Biochemist: The target is a BLUF domain-containing protein from Brevundimonas.

Its sequence: MNTLDQLVYCSRSRLAPDDEAAAMVDIVHVAAFLNARNGVTGALALQDGVFVQCLEGSPTALDILMLHLHFDERHEEIEVMARGRIERRAFPAWGMTAPAQAQCGVLSRLIAQRSDDLTAWRGAMGALLAEPA

The starting minibinder: MSDEELFAGLYEFLEYLKENVYDERVRRVFRKNKKEIDRFLQLLLDFFSGSDEVDQEDVREAIRLYEKIKREVEEQ

This is the structural model for those sequences.
Amino acid sequence: MNTLDQLVYCSRSRLAPDDEAAAMVDIVHVAAFLNARNGVTGALALQDGVFVQCLEGSPTALDILMLHLHFDERHEEIEVMARGRIERRAFPAWGMTAPAQAQCGVLSRLIAQRSDDLTAWRGAMGALLAEPA
Amino acid sequence: MSDEELFAGLYEFLEYLKENVYDERVRRVFRKNKKEIDRFLQLLLDFFSGSDEVDQEDVREAIRLYEKIKREVEEQ
């Protein structure tokens, strides 16, 4: 697998806050398992009731993962915001923001704008993961 | 079936899913068969990542699932 893609998707949470934390753990567990076996890495954030996930891997692995998510009824209103080829993984060790850190203004604007700018999404996610709680 | 035929079947099933992910008939059949579909998608991820945990019987089961899904969709 020589080609590496990066994909950002959003899905709207309709869960209570306690249930959102459990859902984030479940999402991360699925992603971590896939990473160990399938070469998928990435990051997950919860912002303004929206799960934002940035995924990195072969195009085929990302296609299959997105099929899995589309057929999982727990993830309503899934929308792929941006996808593109990358040269290098931005999140080679999986990252997840703490749920309470969901107040990043840049990420909120990207969600509201429904941006298709992959570089902006990647930068916002990276900045959020690097900030102290 | 030969190894090449088995693996071609998996690629065909993957492409079928990608082409039809928004077709409501296909989605209804998938919801009806959710456990098998989830297992199949995991098999595909393992296979394309080069996992040695995927054997020929797993692939044959996946191809049988594909044939079942196509028949059920046609019966909608």

Structural biologist: Every structure and effect on binding here is computed, not measured.

Biochemist: Is the binder's Y22->N variant predicted to bind more strongly or more weakly?

Structural biologist: Neither; about equally. Y22, in a loop, rests against target H70, while asparagine makes no lasting contact. That suggests the ring contributes little here. The starting design remains the parent.

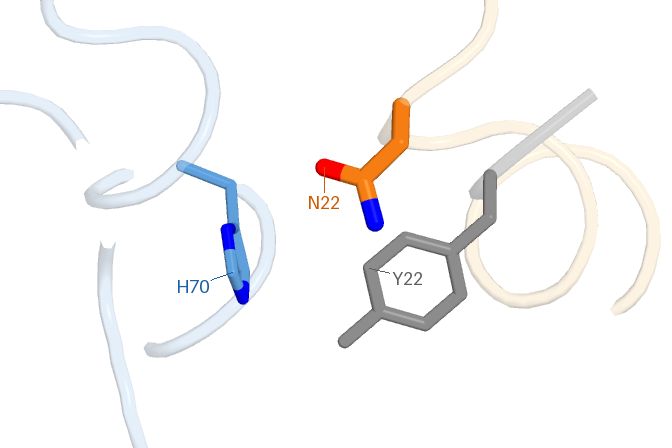
Y22->N near target H70, with the old side chain gray, the new one orange and the target's residues blue. Here and below, any dashes link polar atoms that lie close in one sampled model; a bond that most other predictions lack is treated as absent in the text.

Biochemist: What happens to binding with L41->G?

Structural biologist: It is predicted to go down sharply. L41, in helix 2, sits against target I64, L67 and H68, and with glycine the binder cannot be placed reliably. Losing the side chain probably leaves a hole in the interface and may loosen the helix. Leucine stays.

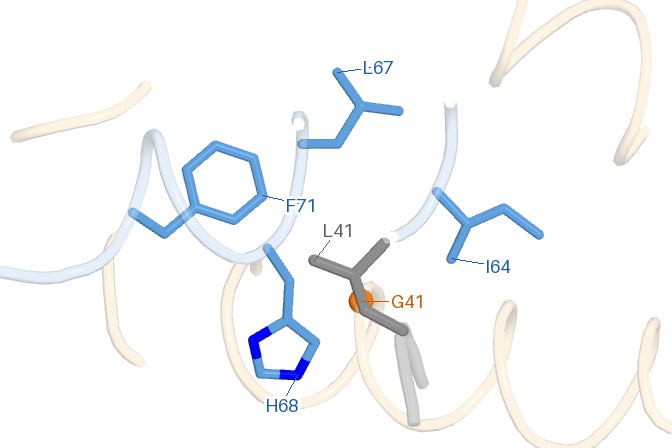
L41->G with target I64, L67, H68 and F71.

Biochemist: Describe the change in predicted affinity from L14->F/V21->I/Q42->D/L45->N.

Structural biologist: It rises, and this becomes the parent. In helix 1, L14 touches only target I64, whereas the broader F14 spans T60, D63, I64 and L67. Loop residue I21 keeps valine's contacts with target L67, H70 and F71. In helix 2, position 42 leaves target F33 and grazes H68, while position 45 keeps target I64 but loses A61. Binder R27 also loses its hydrogen bond to the backbone of target H70. The wider reach of F14 may explain the gain, but the edits arrive together, so none can take the credit.

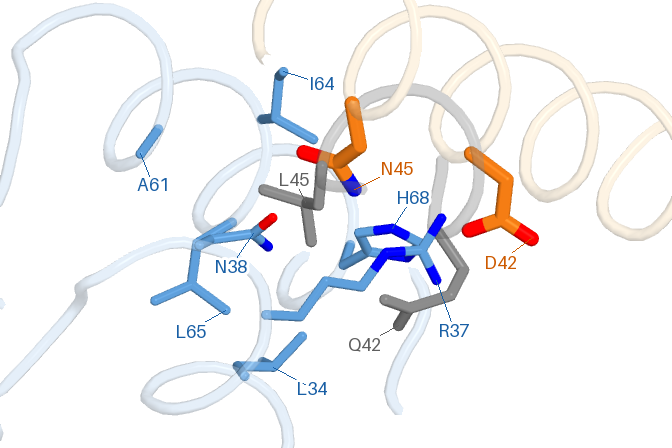
L45->N and Q42->D with target residues including N38, A61, I64 and H68.

Biochemist: What would you expect F14->K to do to binding, if anything?

Structural biologist: I would expect it to weaken binding. Lysine keeps target T60 and forms a salt bridge with D63, but gives up I64 and L67. Binder E15 ends up near the like charge of target D63, and binder N45 trades target I64 for a hydrogen bond to H68. The charge pair apparently cannot replace nonpolar packing, so F14 stays.

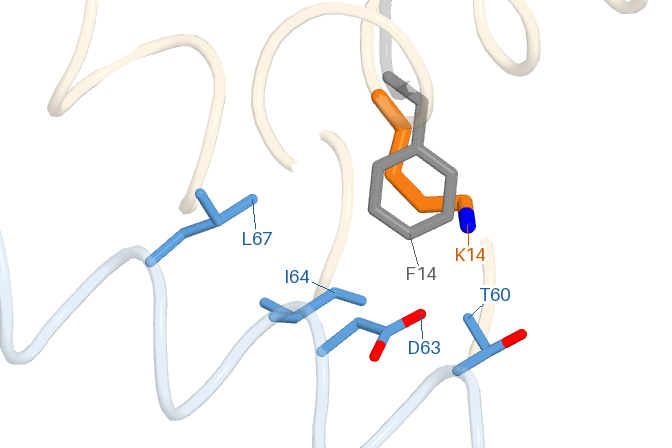
F14->K with target T60, D63, I64 and L67.

Biochemist: How would binding shift if the binder took on K34->F/F48->Y?

Structural biologist: Modelled binding stays about the same. Both sites are in helix 2 and keep their partners: position 34 lies on target F71, and 48 on target T60. Neither the new ring nor the added hydroxyl finds another partner, though binder D38 gains a hydrogen bond to target H68. The parent stands.

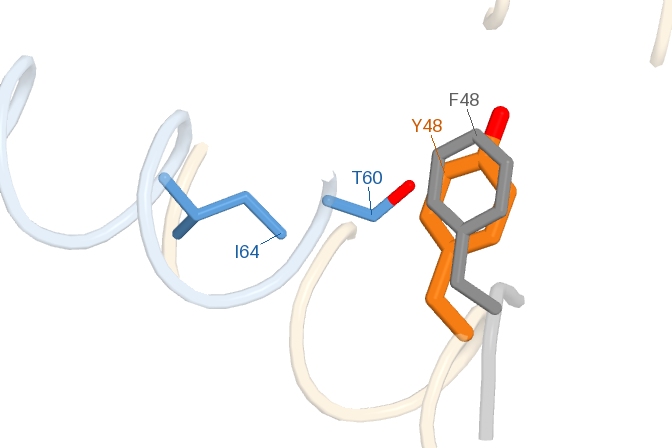
F48->Y with target T60 and I64.

Biochemist: Identify the impact of F48->W on binding strength.

Structural biologist: Predicted strength decreases. Tryptophan meets target T60 just as phenylalanine does, so the contacts don't explain the drop. The larger ring may simply fit less well. F48 is kept.

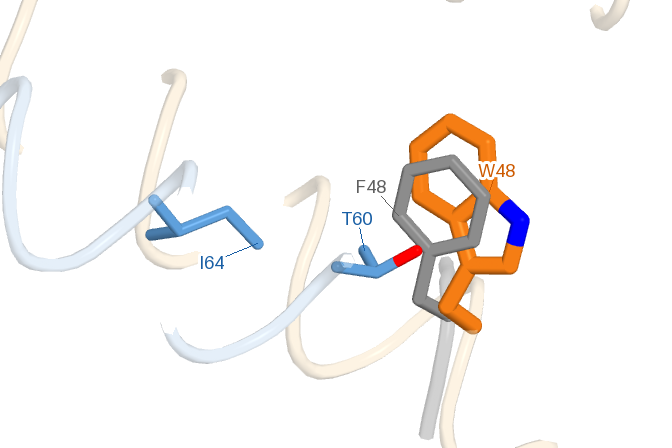
F48->W with target T60 and I64.

Biochemist: Stronger or weaker binding for L17->Y/I21->T/Y22->Q/L41->V?

Structural biologist: Much weaker, by prediction, with no dependable bound structure. In the parent, L17 of helix 1, I21 and L41 all surround target L67, and Y22 packs against and hydrogen bonds to target H70. Reshaping that nonpolar cluster and adding polar groups plausibly breaks it, but no single edit can be blamed. None is carried forward.

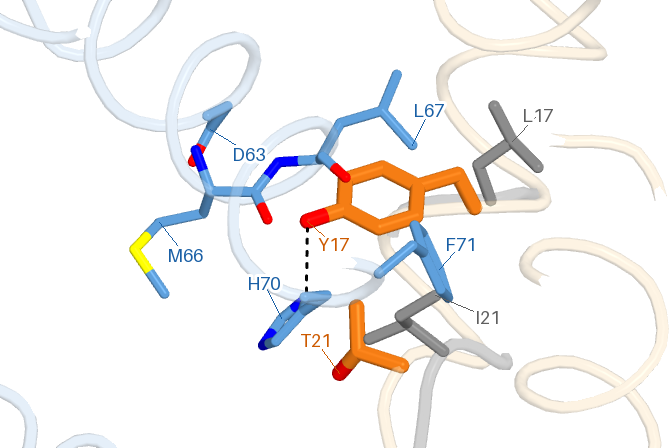
L17->Y and I21->T with target D63, M66, L67, H70 and F71.

Biochemist: What happens to binding in the E15->L/I21->L/Y22->G/L41->V variant?

Structural biologist: It is predicted to fall a long way, and again no convincing complex emerges. Binder E15 has no steady partner to lose, but the other positions together cover target I64, L67, H68, H70 and F71. A more flexible loop and a shorter side chain at 41 could both hurt, though this step doesn't separate them. The parent is unchanged.

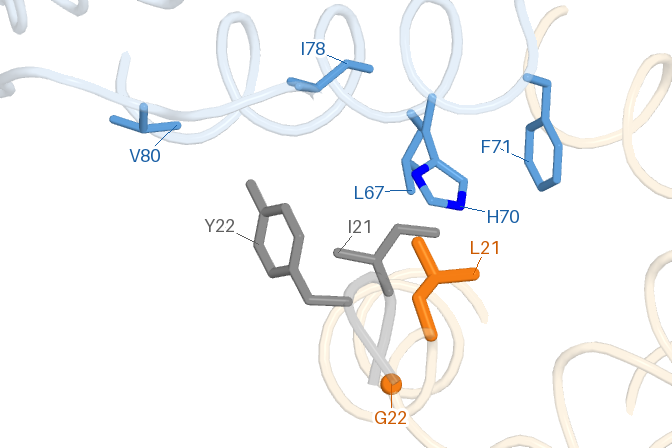
I21->L and Y22->G with target L67, H70, F71, I78 and V80.

Biochemist: How does predicted affinity change with F14->M/L41->M/N45->W/F48->T?

Structural biologist: It falls. W45 reaches widely, over target L34, N38, I64, L65 and H68, and hydrogen bonds to H68. But M14 retains only target I64, M41 trades target I64 for F71, and T48 moves from target T60 to I64. Binder I21 also loses target L67. The losses seem to outweigh whatever tryptophan adds, and the edits are dropped.

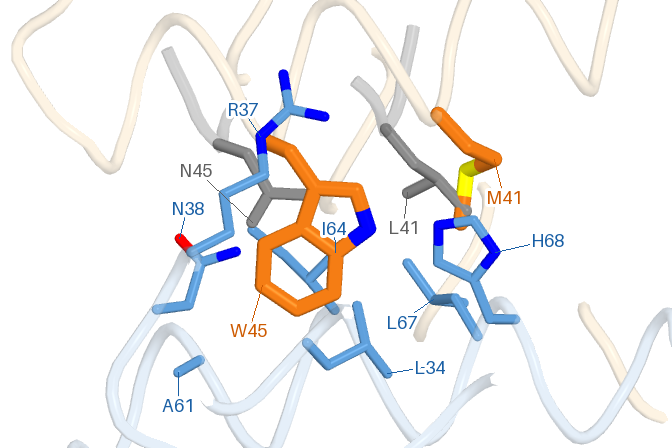
N45->W and L41->M with target residues including L34, N38, I64, L67 and H68.

Biochemist: What would you expect from L41->V/N45->F?

Structural biologist: I would expect weaker binding. F45 adds target L34, N38 and H68 to the I64 contact that asparagine makes, while the shorter V41 holds target L67 and H68 but no longer reaches I64. Once more, a large ring at 45 alongside a replacement for L41 is a net loss, though either edit could be responsible. The parent stays.

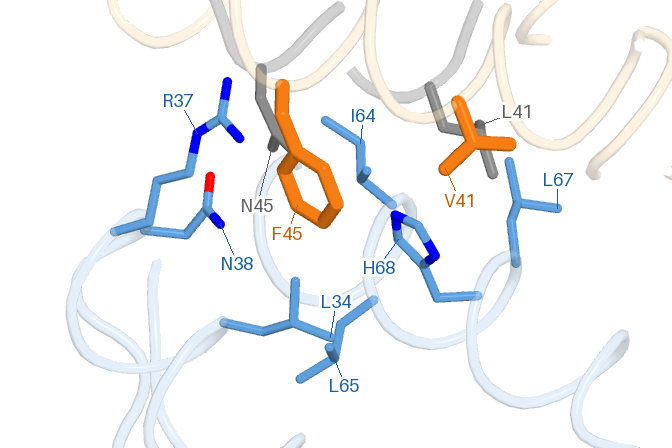
N45->F and L41->V with target residues including L34, N38, I64, L67 and H68.

Biochemist: How would binding shift with L17->Y/K34->I?

Structural biologist: It is predicted to weaken greatly, and the binder's placement becomes uncertain. In the parent, L17 lies against target L67 and K34 against target F71. Both variants with tyrosine at 17 fare badly, which hints that its bulky, polar-tipped ring crowds the site, but that edit never appears alone. Neither edit is kept.

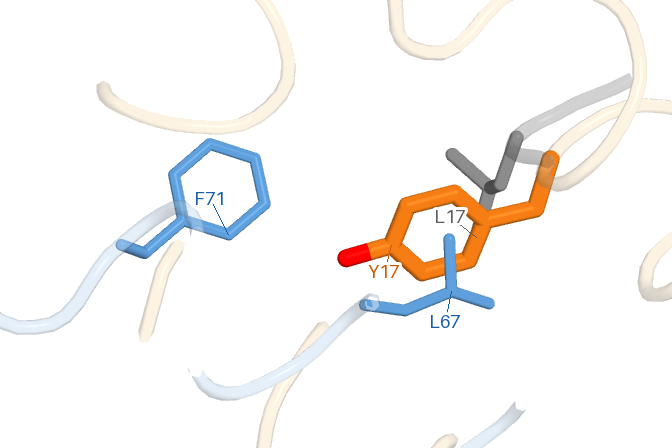
L17->Y with target L67 and F71.

Biochemist: What is the impact of I21->M on binding strength?

Structural biologist: Predicted strength is essentially unaffected. Methionine covers the same target L67, H70 and F71 and adds a backbone hydrogen bond with H70, while binder D42 gains one with target R37. The site seems to accept either nonpolar shape. The parent keeps I21.

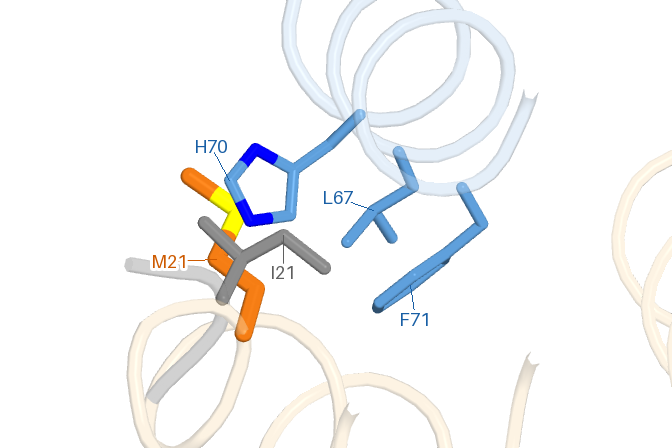
I21->M with target L67, H70 and F71.

Biochemist: Which word fits the F14->D variant's binding: stronger or weaker?

Structural biologist: Weaker, and by a wide predicted margin. The ring lies across target T60, D63, I64 and L67, whereas aspartate yields no reliable complex. It probably loses that packing and also brings a negative charge up to target D63, which could be why it does worse than lysine. F14 remains.

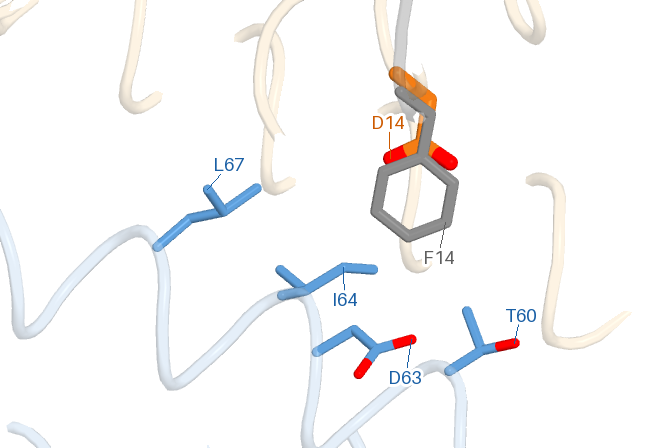
F14->D with target T60, D63, I64 and L67.

Biochemist: What happens to binding with D38->P?

Structural biologist: It is predicted to go up. D38, in helix 2, only brushes target H68, while proline settles against target F71. Binder K34 gains a salt bridge with target E73, although binder I21 loses target F71. Proline often disrupts a helix, but here a small nonpolar ring may suit the neighboring aromatic better than a charge does. This is the new parent.

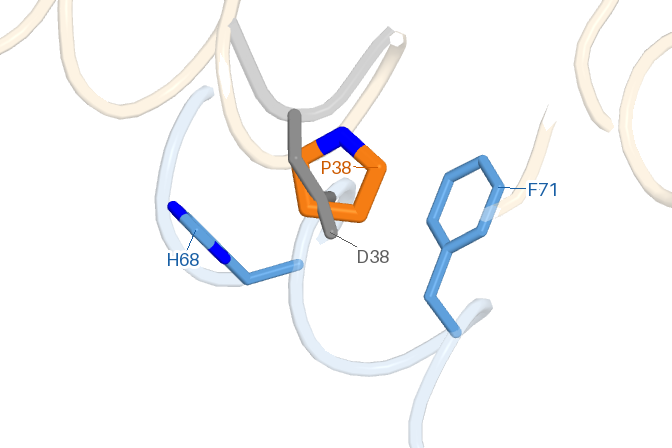
D38->P with target H68 and F71.

Biochemist: Describe the change in predicted affinity from R31->L.

Structural biologist: Predicted affinity rises. R31, also in helix 2, has no consistent partner, whereas leucine meets target F71, probably shielding more of that ring from water. Target H70 also gains a hydrogen bond from binder R27 and loses the one from binder Y22. L31 is carried forward.

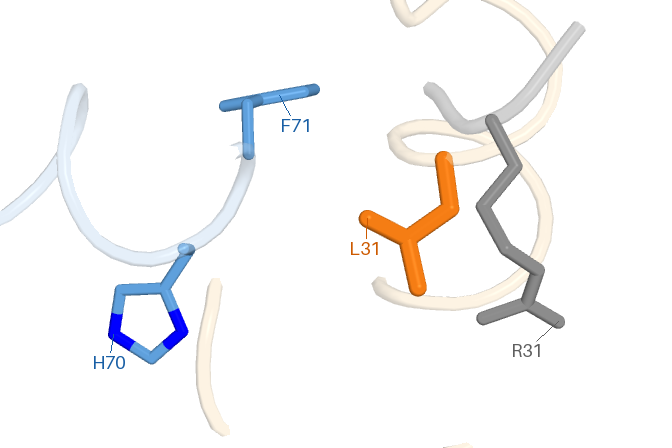
R31->L with target H70 and F71.

Biochemist: What would you expect Y22->K/E61->A to do, if anything?

Structural biologist: I would expect it to strengthen binding. Y22 rests on target H70, while lysine only skims H70 and I78. Binder position 61, in helix 3, has no stable contact before or after. Binder F30 does gain contact with target F71, but the edited residues' own contacts don't explain the improvement, and their effects can't be separated. Both edits join the parent.

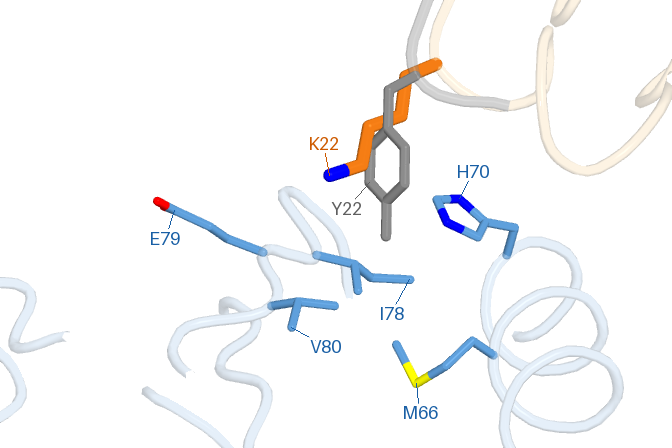
Y22->K with target residues including M66, H70 and I78.

Biochemist: How would binding shift if the binder took on K18->H?

Structural biologist: It is predicted to weaken severely. K18, in helix 1, lies along target D63 and L67 and forms a salt bridge with D63. Histidine, shorter and mostly uncharged, hardly reaches either, and binder F14 loses target T60. Lysine's length and charge probably both matter, and K18 stays.

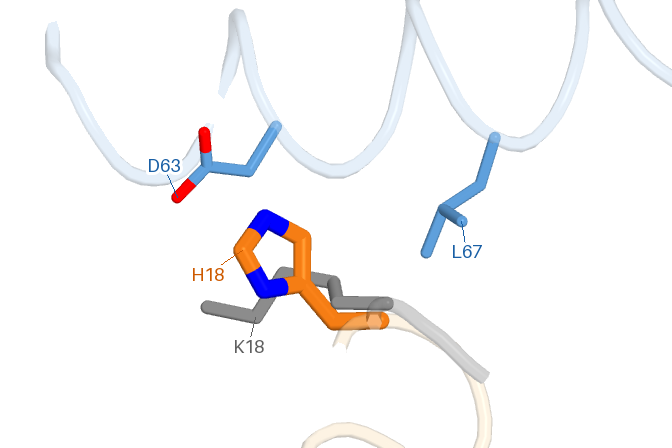
K18->H with target D63 and L67.

Biochemist: Which design is best overall?

Structural biologist: The last parent, carrying L14->F/V21->I/Y22->K/R31->L/D38->P/Q42->D/L45->N/E61->A. It is predicted to bind far better than the start, and its interface is modelled with confidence.

Its sequence: MSDEELFAGLYEFFEYLKENIKDERVRRVFLKNKKEIPRFLDLLNDFFSGSDEVDQEDVRAAIRLYEKIKREVEEQ

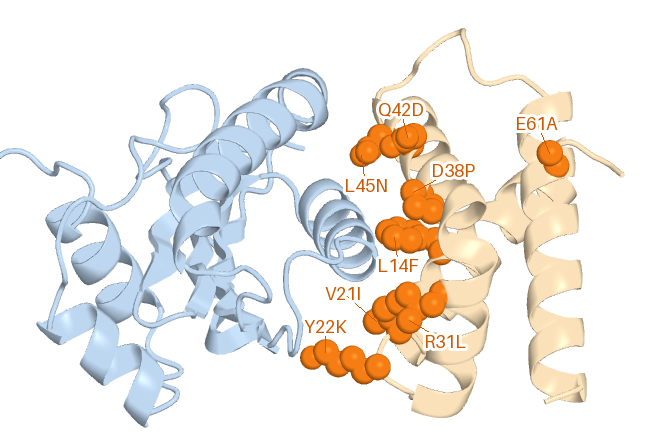
The final complex, with the target pale blue, the binder pale orange and the side chains that differ from the start as orange spheres.

Biochemist: So what does this target want from a binder?

Structural biologist: The predictions favor nonpolar cover along the target's helical stretch from T60 to F71. Binder F14 and L41 are central, lying over target I64 and L67, with binder L17, L44 and F48 beside them. Position 21 suits a medium nonpolar side chain such as isoleucine or methionine, and 48 accepts phenylalanine or tyrosine. Around target F71, binder L31 and P38 each help, joining binder I21, F30, K34 and I37.

At the polar edges, they favor lysine at 18, paired with target D63. The final model also has salt bridges from binder K34 to target E73 and from binder D46 to target R37, and hydrogen bonds from binder R27, D42 and N45 to target H70, H68 and N38 respectively, though their individual worth is unclear.

The predictions argue against a charge at binder position 14, glycine at 41, histidine at 18 and tryptophan at 48. Tyrosine at 17, valine or methionine at 41 and large rings at 45 are suspect too, but appear only in combination with other edits.